# Side-chain substitutions at a nanobody interface with CutA

The nanobody studied here covers a patch of the divalent-cation tolerance protein CutA from *Candidatus* Pantoea edessiphila. This surface consists of two helical stretches and neighbouring loops, and it mixes charged side chains with hydrophobic ones. All structures and binding effects described below are computed, and none has been measured.

Target sequence: MSVIIVISTIPKQQADRIAKKLLESRLAACITLIPGVISYYFWDNKLQKTNEFQMLIKSDQINQERLLNLLREIHPYELPELLVIPIQYADEKYNVWLKECLTKIK

Starting nanobody (VHH): DVQLVESGGGVVQPGGSLRLSCVASGYSISGLALGWYRQAPGKEREKVAHINIFDEIYYADSAKGRFTISRDESKNTVYLQMNSLRPEDTAAYYCRAYNVDSLETYWGQGTLVTVSS

Predicted structure:
């Protein structure tokens, strides 16, 4: 089983409800929200500084496509950050728990 | 299953207006991400507008300032108000729904919009 982490920044206001929806879908086993994140970037040729939350979404490769599709459909940004990090190693007991969380969609 | 039925298409002169309607059945639109797409002859289907389950709205650049997407939960209907129509807007317009619970996408049969003098 190939564990992945999907990372995405989101506004504070939507973080909780999006995390709950992702869990309810059974496409993610756990969502970790990191508050107090500051993003610097250019938008319309102007420097932006934005306070955000960083989502770390723990899932697997089997659910990746559906997870990204759902996230695109509910994400508040027009151009959301959606990056997938493959996990080289996950401890066996964690893998068992993660698989159980993800396979209950029927 | 979610079923989508579009209406409101027709022939209109440049500069005119049309309001497209898409009635959903089988599921409440409060749980649907909804959008309008269009396909002109010989071209690929393209997104025009969408509204997600949290009422956040997107418009394609070609539609900004001229088109407005909205929904009415009491009628289980999503609308596309199209103003200042141009010949380039001539296409079949399709309603699309994504059900955030079933994770399935649904399409309507389409309604034809022709903008000609």
């Amino acid at each position: 089983m190939s564990v992945i982490i999907v990372i995405s920044t989101i506004p504070k206001q939507q973080a909780d409800r999006i995390a709950k929806k992702l869990l309810e879908s059974r496409l993610a086993a756990c969502i970790t929200l990191i508050p107090g994140v500051i993003s610097y970037y250019f938008w319309d040729n102007k420097l932006q500084k934005t306070n955000e939350f960083q989502m770390l979404i723990k899932s697997d490769q089997i659910n990746q496509e559906r997870l990204l599709n759902l996230l695109r459909e509910i994400h508040p940004y027009e151009l959301p950050e959606l990056l997938v990090i493959p996990i080289q190693y996950a401890d066996e007991k964690y893998n068992v728990w993660l698989k159980e969380c993800l396979t209950k969609i029927k | 299953d979610v079923q989508l039925v579009e209406s409101g298409g027709g022939v209109v002169q440049p500069g005119g207006s049309l309001r497209l309607s898409c009635v959903a059945s089988g599921y409440s639109i409060s749980g649907l991400a909804l959008g309008w797409y269009r396909q002109a002859p010989g071209k690929e289907r393209e997104k025009v507008a969408h509204i997600n389950i949290f009422d956040e709205i997107y418009y394609a650049d070609s539609a900004k300032g001229r088109f407005t997407i909205s929904r009415d939960e009491s009628k289980n209907t999503v609308y596309l108000q199209m103003n200042s129509l141009r010949p380039e807007d001539t296409a079949a317009y399709y309603c699309r729904a994504y059900n955030v619970d079933s994770l399935e996408t649904y399409w309507g049969q389409g309604t034809l919009v022709t903008v000609s003098s």

Numbering is sequential along each chain and follows no antibody scheme. Initially, the binder's CDR2 residues I53, F54, E56 and Y58 meet the target's I74, R17, P76 and E78. In CDR3, R96 and D101 form salt bridges with the target's E73 and K21, while Y98, V100 and L103 gather around its L70. Every substitution is made in the binder, and each trial is compared with the template, the best design so far.

## Trial 1: I53L and F54L

Predicted affinity after I53L and F54L is greatly reduced. In the template, I53 rests against the target's I74 and F54 against its R17, whereas the variant has no reliable docked position. Leucine preserves hydrophobicity, so shape probably matters at one or both sites.

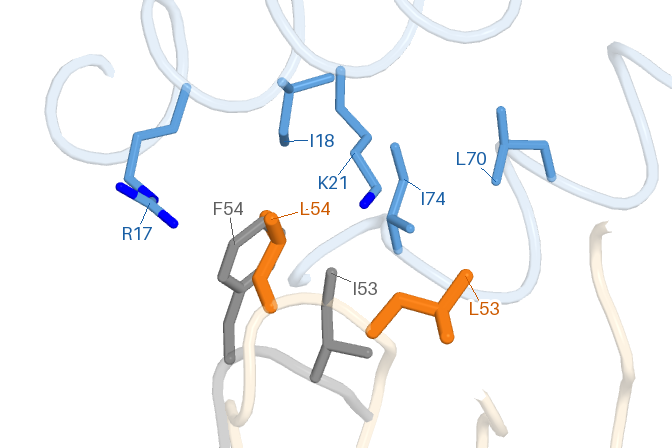
I53L and F54L near target R17, I18 and I74, with old side chains gray, new ones orange and target residues blue. These views use one predicted model apiece and draw its polar contacts as dashes; the text goes by what most predictions agree on, which may be fewer bonds.

## Trial 2: Y58N and Y98P

The Y58N/Y98P variant is predicted to be a much worse binder than the template. The tyrosines had covered target E78 and the L70/E73 pair, respectively, and without them no convincing complex emerges. Proline also constrains the backbone and may distort CDR3.

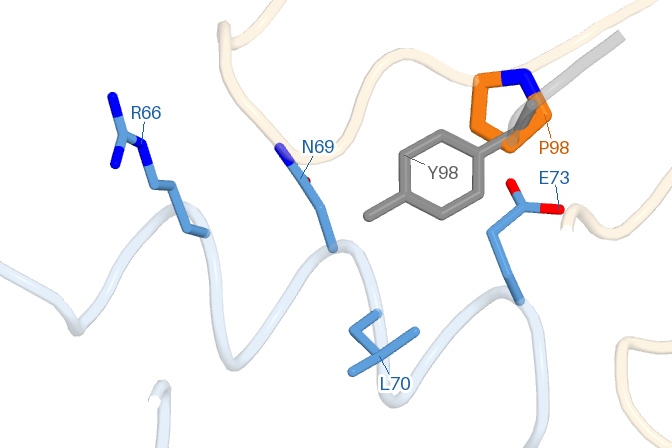
Y98P beside target N69, L70 and E73.

## Trial 3: N52D and F54M

Modelling estimates that N52D with F54M sharply diminishes binding. N52 had grazed the target's E73, I74 and H75, and F54 had lain against R17; the variant's placement is uncertain. Repulsion between aspartate and E73 or loss of the ring could be responsible.

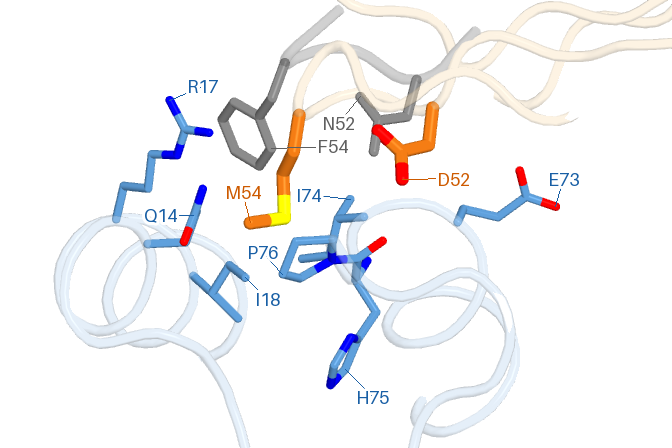
N52D and F54M, laid onto the earlier design's pose, near target R17, E73, I74 and H75.

## Trial 4: Y98F and V100T

Predicted affinity after Y98F and V100T is improved. F98 retains the contacts with target L70 and E73 and adds N69. Threonine, similar in size to valine, stays against L70 and hydrogen-bonds to K21, which valine could only touch. Either change may supply the gain, and both enter the template.

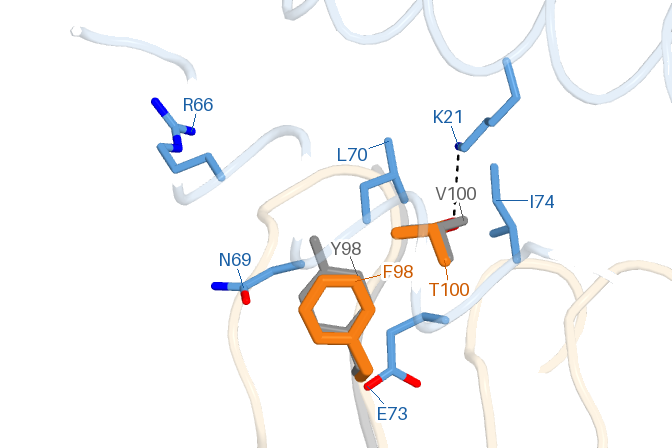
Y98F and V100T among target K21, N69, L70 and E73.

## Trial 5: T100I

Against CutA, the T100I variant is expected to bind far less well than the template. Isoleucine touches target K21 and L70 but cannot form threonine's hydrogen bond to the lysine. Both the missing hydroxyl and the added bulk may count against it.

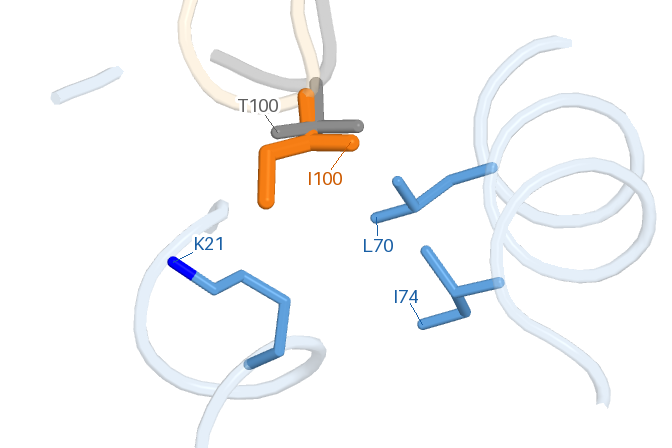
T100I beside target K21 and L70.

## Trial 6: Y58S

The model estimates that Y58S leaves binding essentially unchanged. Serine loses the contact with target E78, while the binder's H50 gains a hydrogen bond to E73. The ring appears dispensable, but with no clear gain the template stands.

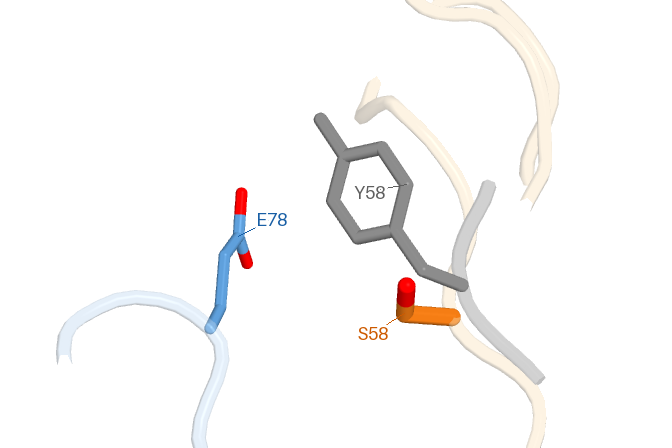
Y58S near target E78.

## Trial 7: F98N

Predicted affinity after F98N is reduced. Phenylalanine spans target N69, L70 and E73, whereas asparagine reaches only E73, and the binder's L103 also loses touch with target L27. A small polar side chain seems to cover this helix inadequately.

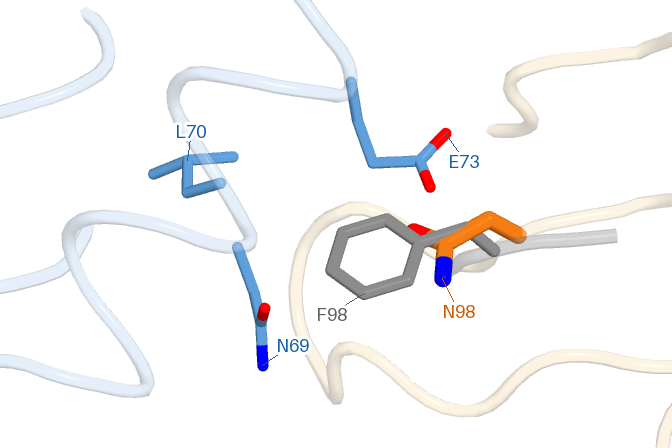
F98N facing target N69, L70 and E73.

## Trial 8: Y58I

The Y58I variant is computed to be a better binder than the template, and replaces it. Isoleucine maintains contact with target E78. Elsewhere in the binder, H50 now lies against E73 and hydrogen-bonds to it, and N52 settles against I74. That hydrogen bond also appeared with serine, so the added packing may be what matters.

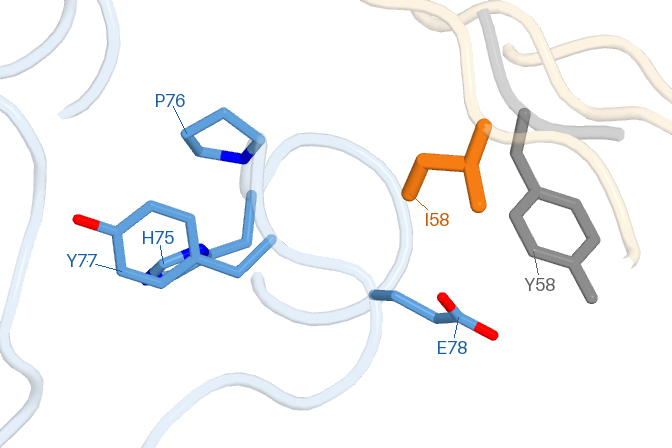
Y58I near target P76, Y77 and E78.

## Trial 9: I58L

Modelling indicates that I58L makes little difference to binding. Leucine meets target E78 as isoleucine does, suggesting that the position of the branch is unimportant here. The template keeps I58.

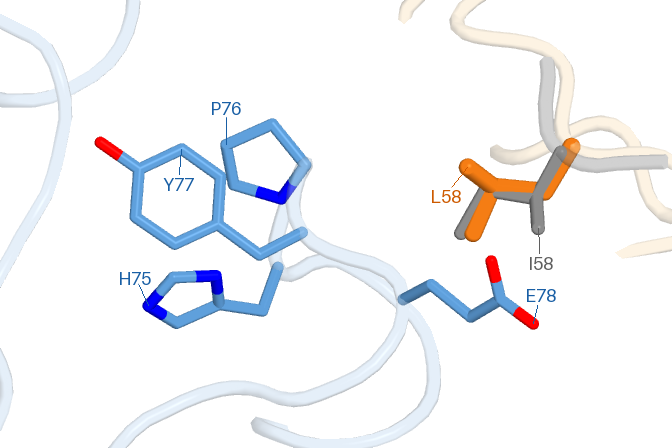
I58L near target P76, Y77 and E78.

## Trial 10: I53Q and F54E

Predicted affinity after I53Q and F54E is greatly reduced. In the current template, I53 touches target K21 and I74, and F54 touches R17 and I18. Glutamine makes no lasting contact, and glutamate retains only R17. The binder's N52 also loses its packing and backbone hydrogen bond with target I74. Polar replacements appear poorly suited to this partly hydrophobic patch.

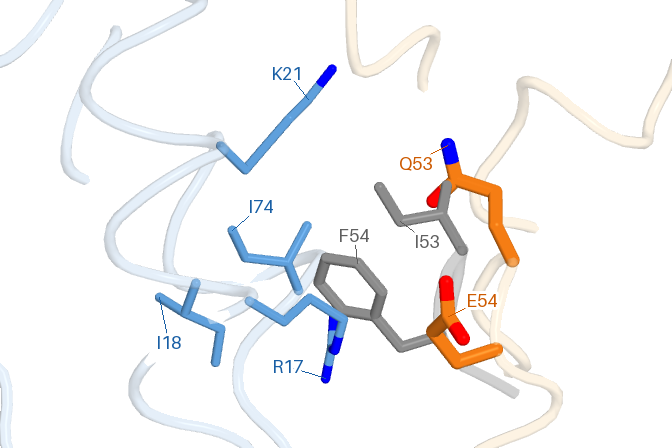
I53Q and F54E opposite target R17, I18, K21 and I74.

## Trial 11: I53M and F54L

The I53M/F54L variant is predicted to bind less well than the template. Methionine preserves the contacts with target K21 and I74, but leucine touches R17 without reaching I18. The binder's A33 gains contact with E73, while N52 loses its packing against I74 and E56 its salt bridge to R17. Hydrophobicity alone again seems insufficient.

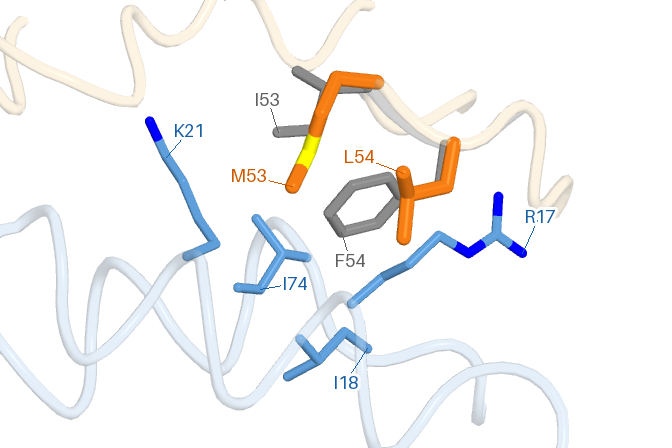
I53M and F54L opposite target R17, I18, K21 and I74.

## Trial 12: N52R and I53Y

The model estimates that N52R with I53Y sharply diminishes binding. Arginine exchanges the hydrogen bond to the target's I74 backbone for bonds to the backbone of R72, H75 and Y77, while tyrosine still meets K21 and I74. However, the binder's H50 loses E73, and E56 loses a hydrogen bond to target Q14. The larger residues may displace their neighbours.

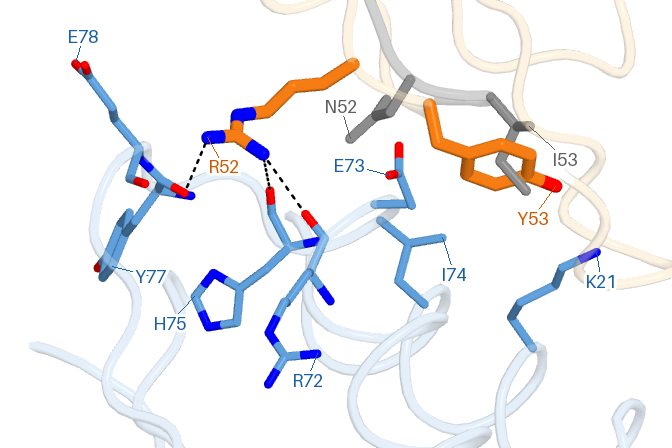
N52R and I53Y near target K21, R72, I74, H75 and Y77.

## Trial 13: A33K and I53P

Predicted affinity after A33K and I53P is reduced. In CDR1, alanine had only brushed target E73, whereas lysine forms a salt bridge with it and hydrogen-bonds to its backbone. The binder's K47 also pairs with E78. Yet proline abandons target K21 and I74, and H50 and N52 lose their hydrogen bonds, losses that apparently outweigh the new charge pairs.

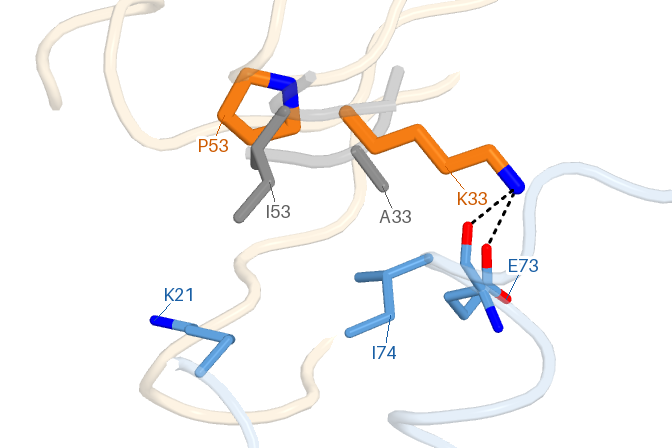
A33K and I53P near target K21, E73 and I74.

## Trial 14: E56N and T100Q

The E56N/T100Q variant is expected to be a much worse binder than the template. Asparagine keeps target P76 but gives up glutamate's hydrogen bond to Q14 and salt bridge to R17. Glutamine touches K21 without hydrogen-bonding to it and loses L70, while the binder's I53 parts from K21. This is consistent with limited room at position 100, although neither substitution is isolated.

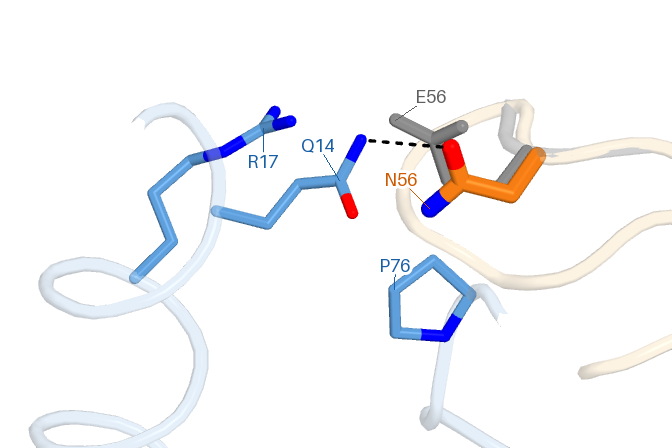
E56N near target Q14, R17 and P76.

## Trial 15: E56R and I58T

Modelling estimates that E56R with I58T greatly weakens binding. Arginine trades target Q14 and R17 for contact with Y77 and a hydrogen bond to the P76 backbone. Threonine still touches E78, but the binder's H50 loses its packing against E73. Positive charge near R17 may be unfavourable, as may the loss of isoleucine.

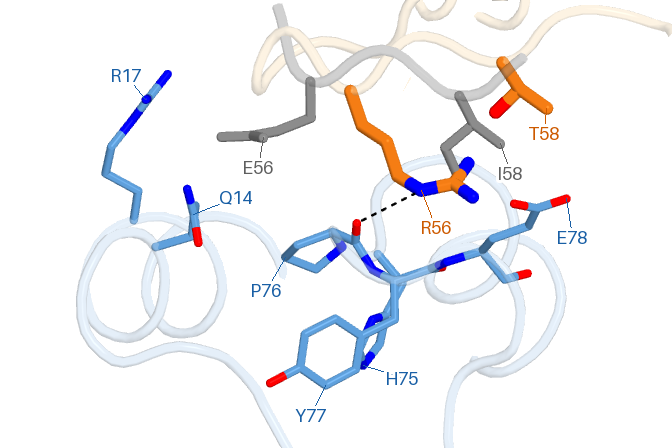
E56R and I58T near target R17, P76, Y77 and E78.

## Trial 16: T100F

Predicted affinity after T100F is greatly reduced. Threonine had linked target K21 and L70, and with phenylalanine no dependable binding arrangement is found. The ring is probably too large for this site.

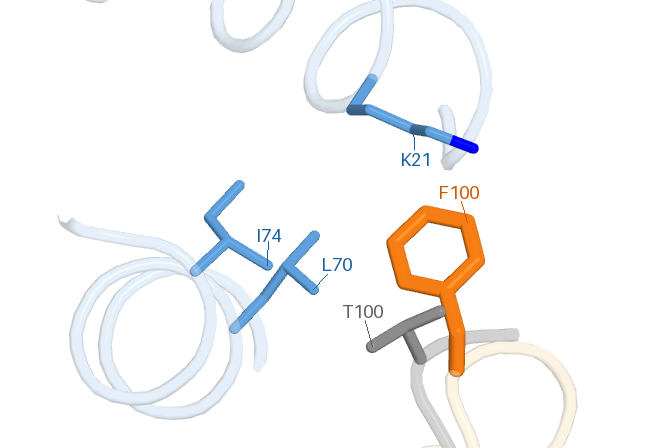
T100F beside target K21, L70 and I74.

## Trial 17: E56S and I57T

The E56S/I57T variant is computed to bind better than the template, and both substitutions are carried forward. Serine keeps only the contact with target P76, so the bonds to Q14 and R17 are evidently not essential. Neither residue at position 57 touches the target consistently, although the binder's A33 now meets E73. These contacts do not readily explain the gain.

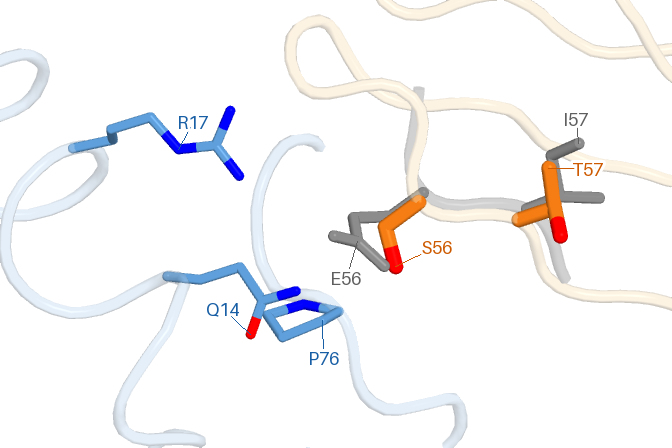
E56S and I57T near target Q14, R17 and P76.

## Trial 18: F54E

The model estimates that F54E diminishes binding. Glutamate forms a salt bridge with target R17 and reaches Q14, but surrenders I18. Elsewhere the binder's N52 gains a hydrogen bond to Q14, while I53 loses I74 and F98 loses N69. The ring's nonpolar coverage seems more valuable than the charge pair, and F54 remains.

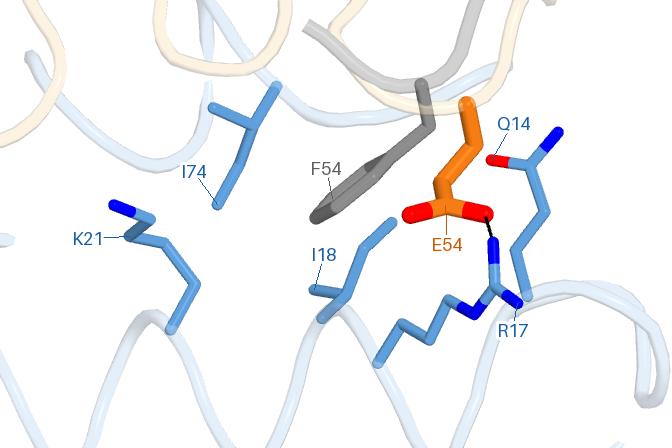
F54E near target Q14, R17 and I18.

## The resulting design

The best design is that of trial 17, which carries E56S, I57T, Y58I, Y98F and V100T. It is predicted to bind far better than the starting nanobody, and its interface is modelled with confidence.

Final sequence: DVQLVESGGGVVQPGGSLRLSCVASGYSISGLALGWYRQAPGKEREKVAHINIFDSTIYADSAKGRFTISRDESKNTVYLQMNSLRPEDTAAYYCRAFNTDSLETYWGQGTLVTVSS

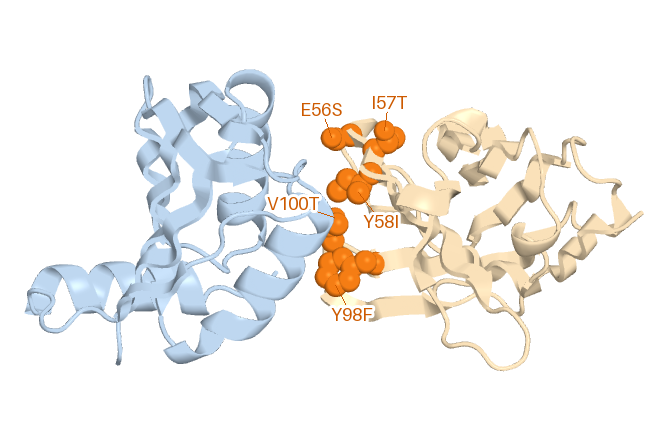
The whole final complex, with the target pale blue, the binder pale orange and side chains that differ from the start as orange spheres.

## What this surface asks of a binder

In CDR3, the predictions favour an aromatic residue at position 98, across the target's N69, L70 and E73, and a small threonine at 100, touching L70 and hydrogen-bonding to K21. The binder's R96 and D101 pair with E73 and K21, and L103 lies against R66 and L70, although these three were never varied.

In CDR2, they favour retaining N52 and I53 against target I74, F54 across R17 and I18, and the untested H50 beside E73. Isoleucine or leucine suits position 58, near E78. Serine at 56, against P76, is favoured in combination with T57.

The predictions argue against bulk at position 100, asparagine or proline at 98, and replacing I53 or F54, even with hydrophobic residues. Arginine at 52 or 56 also fares poorly, though each was tried only with a second substitution. New salt bridges and hydrogen bonds are not expected to help when they come at the cost of the established packing.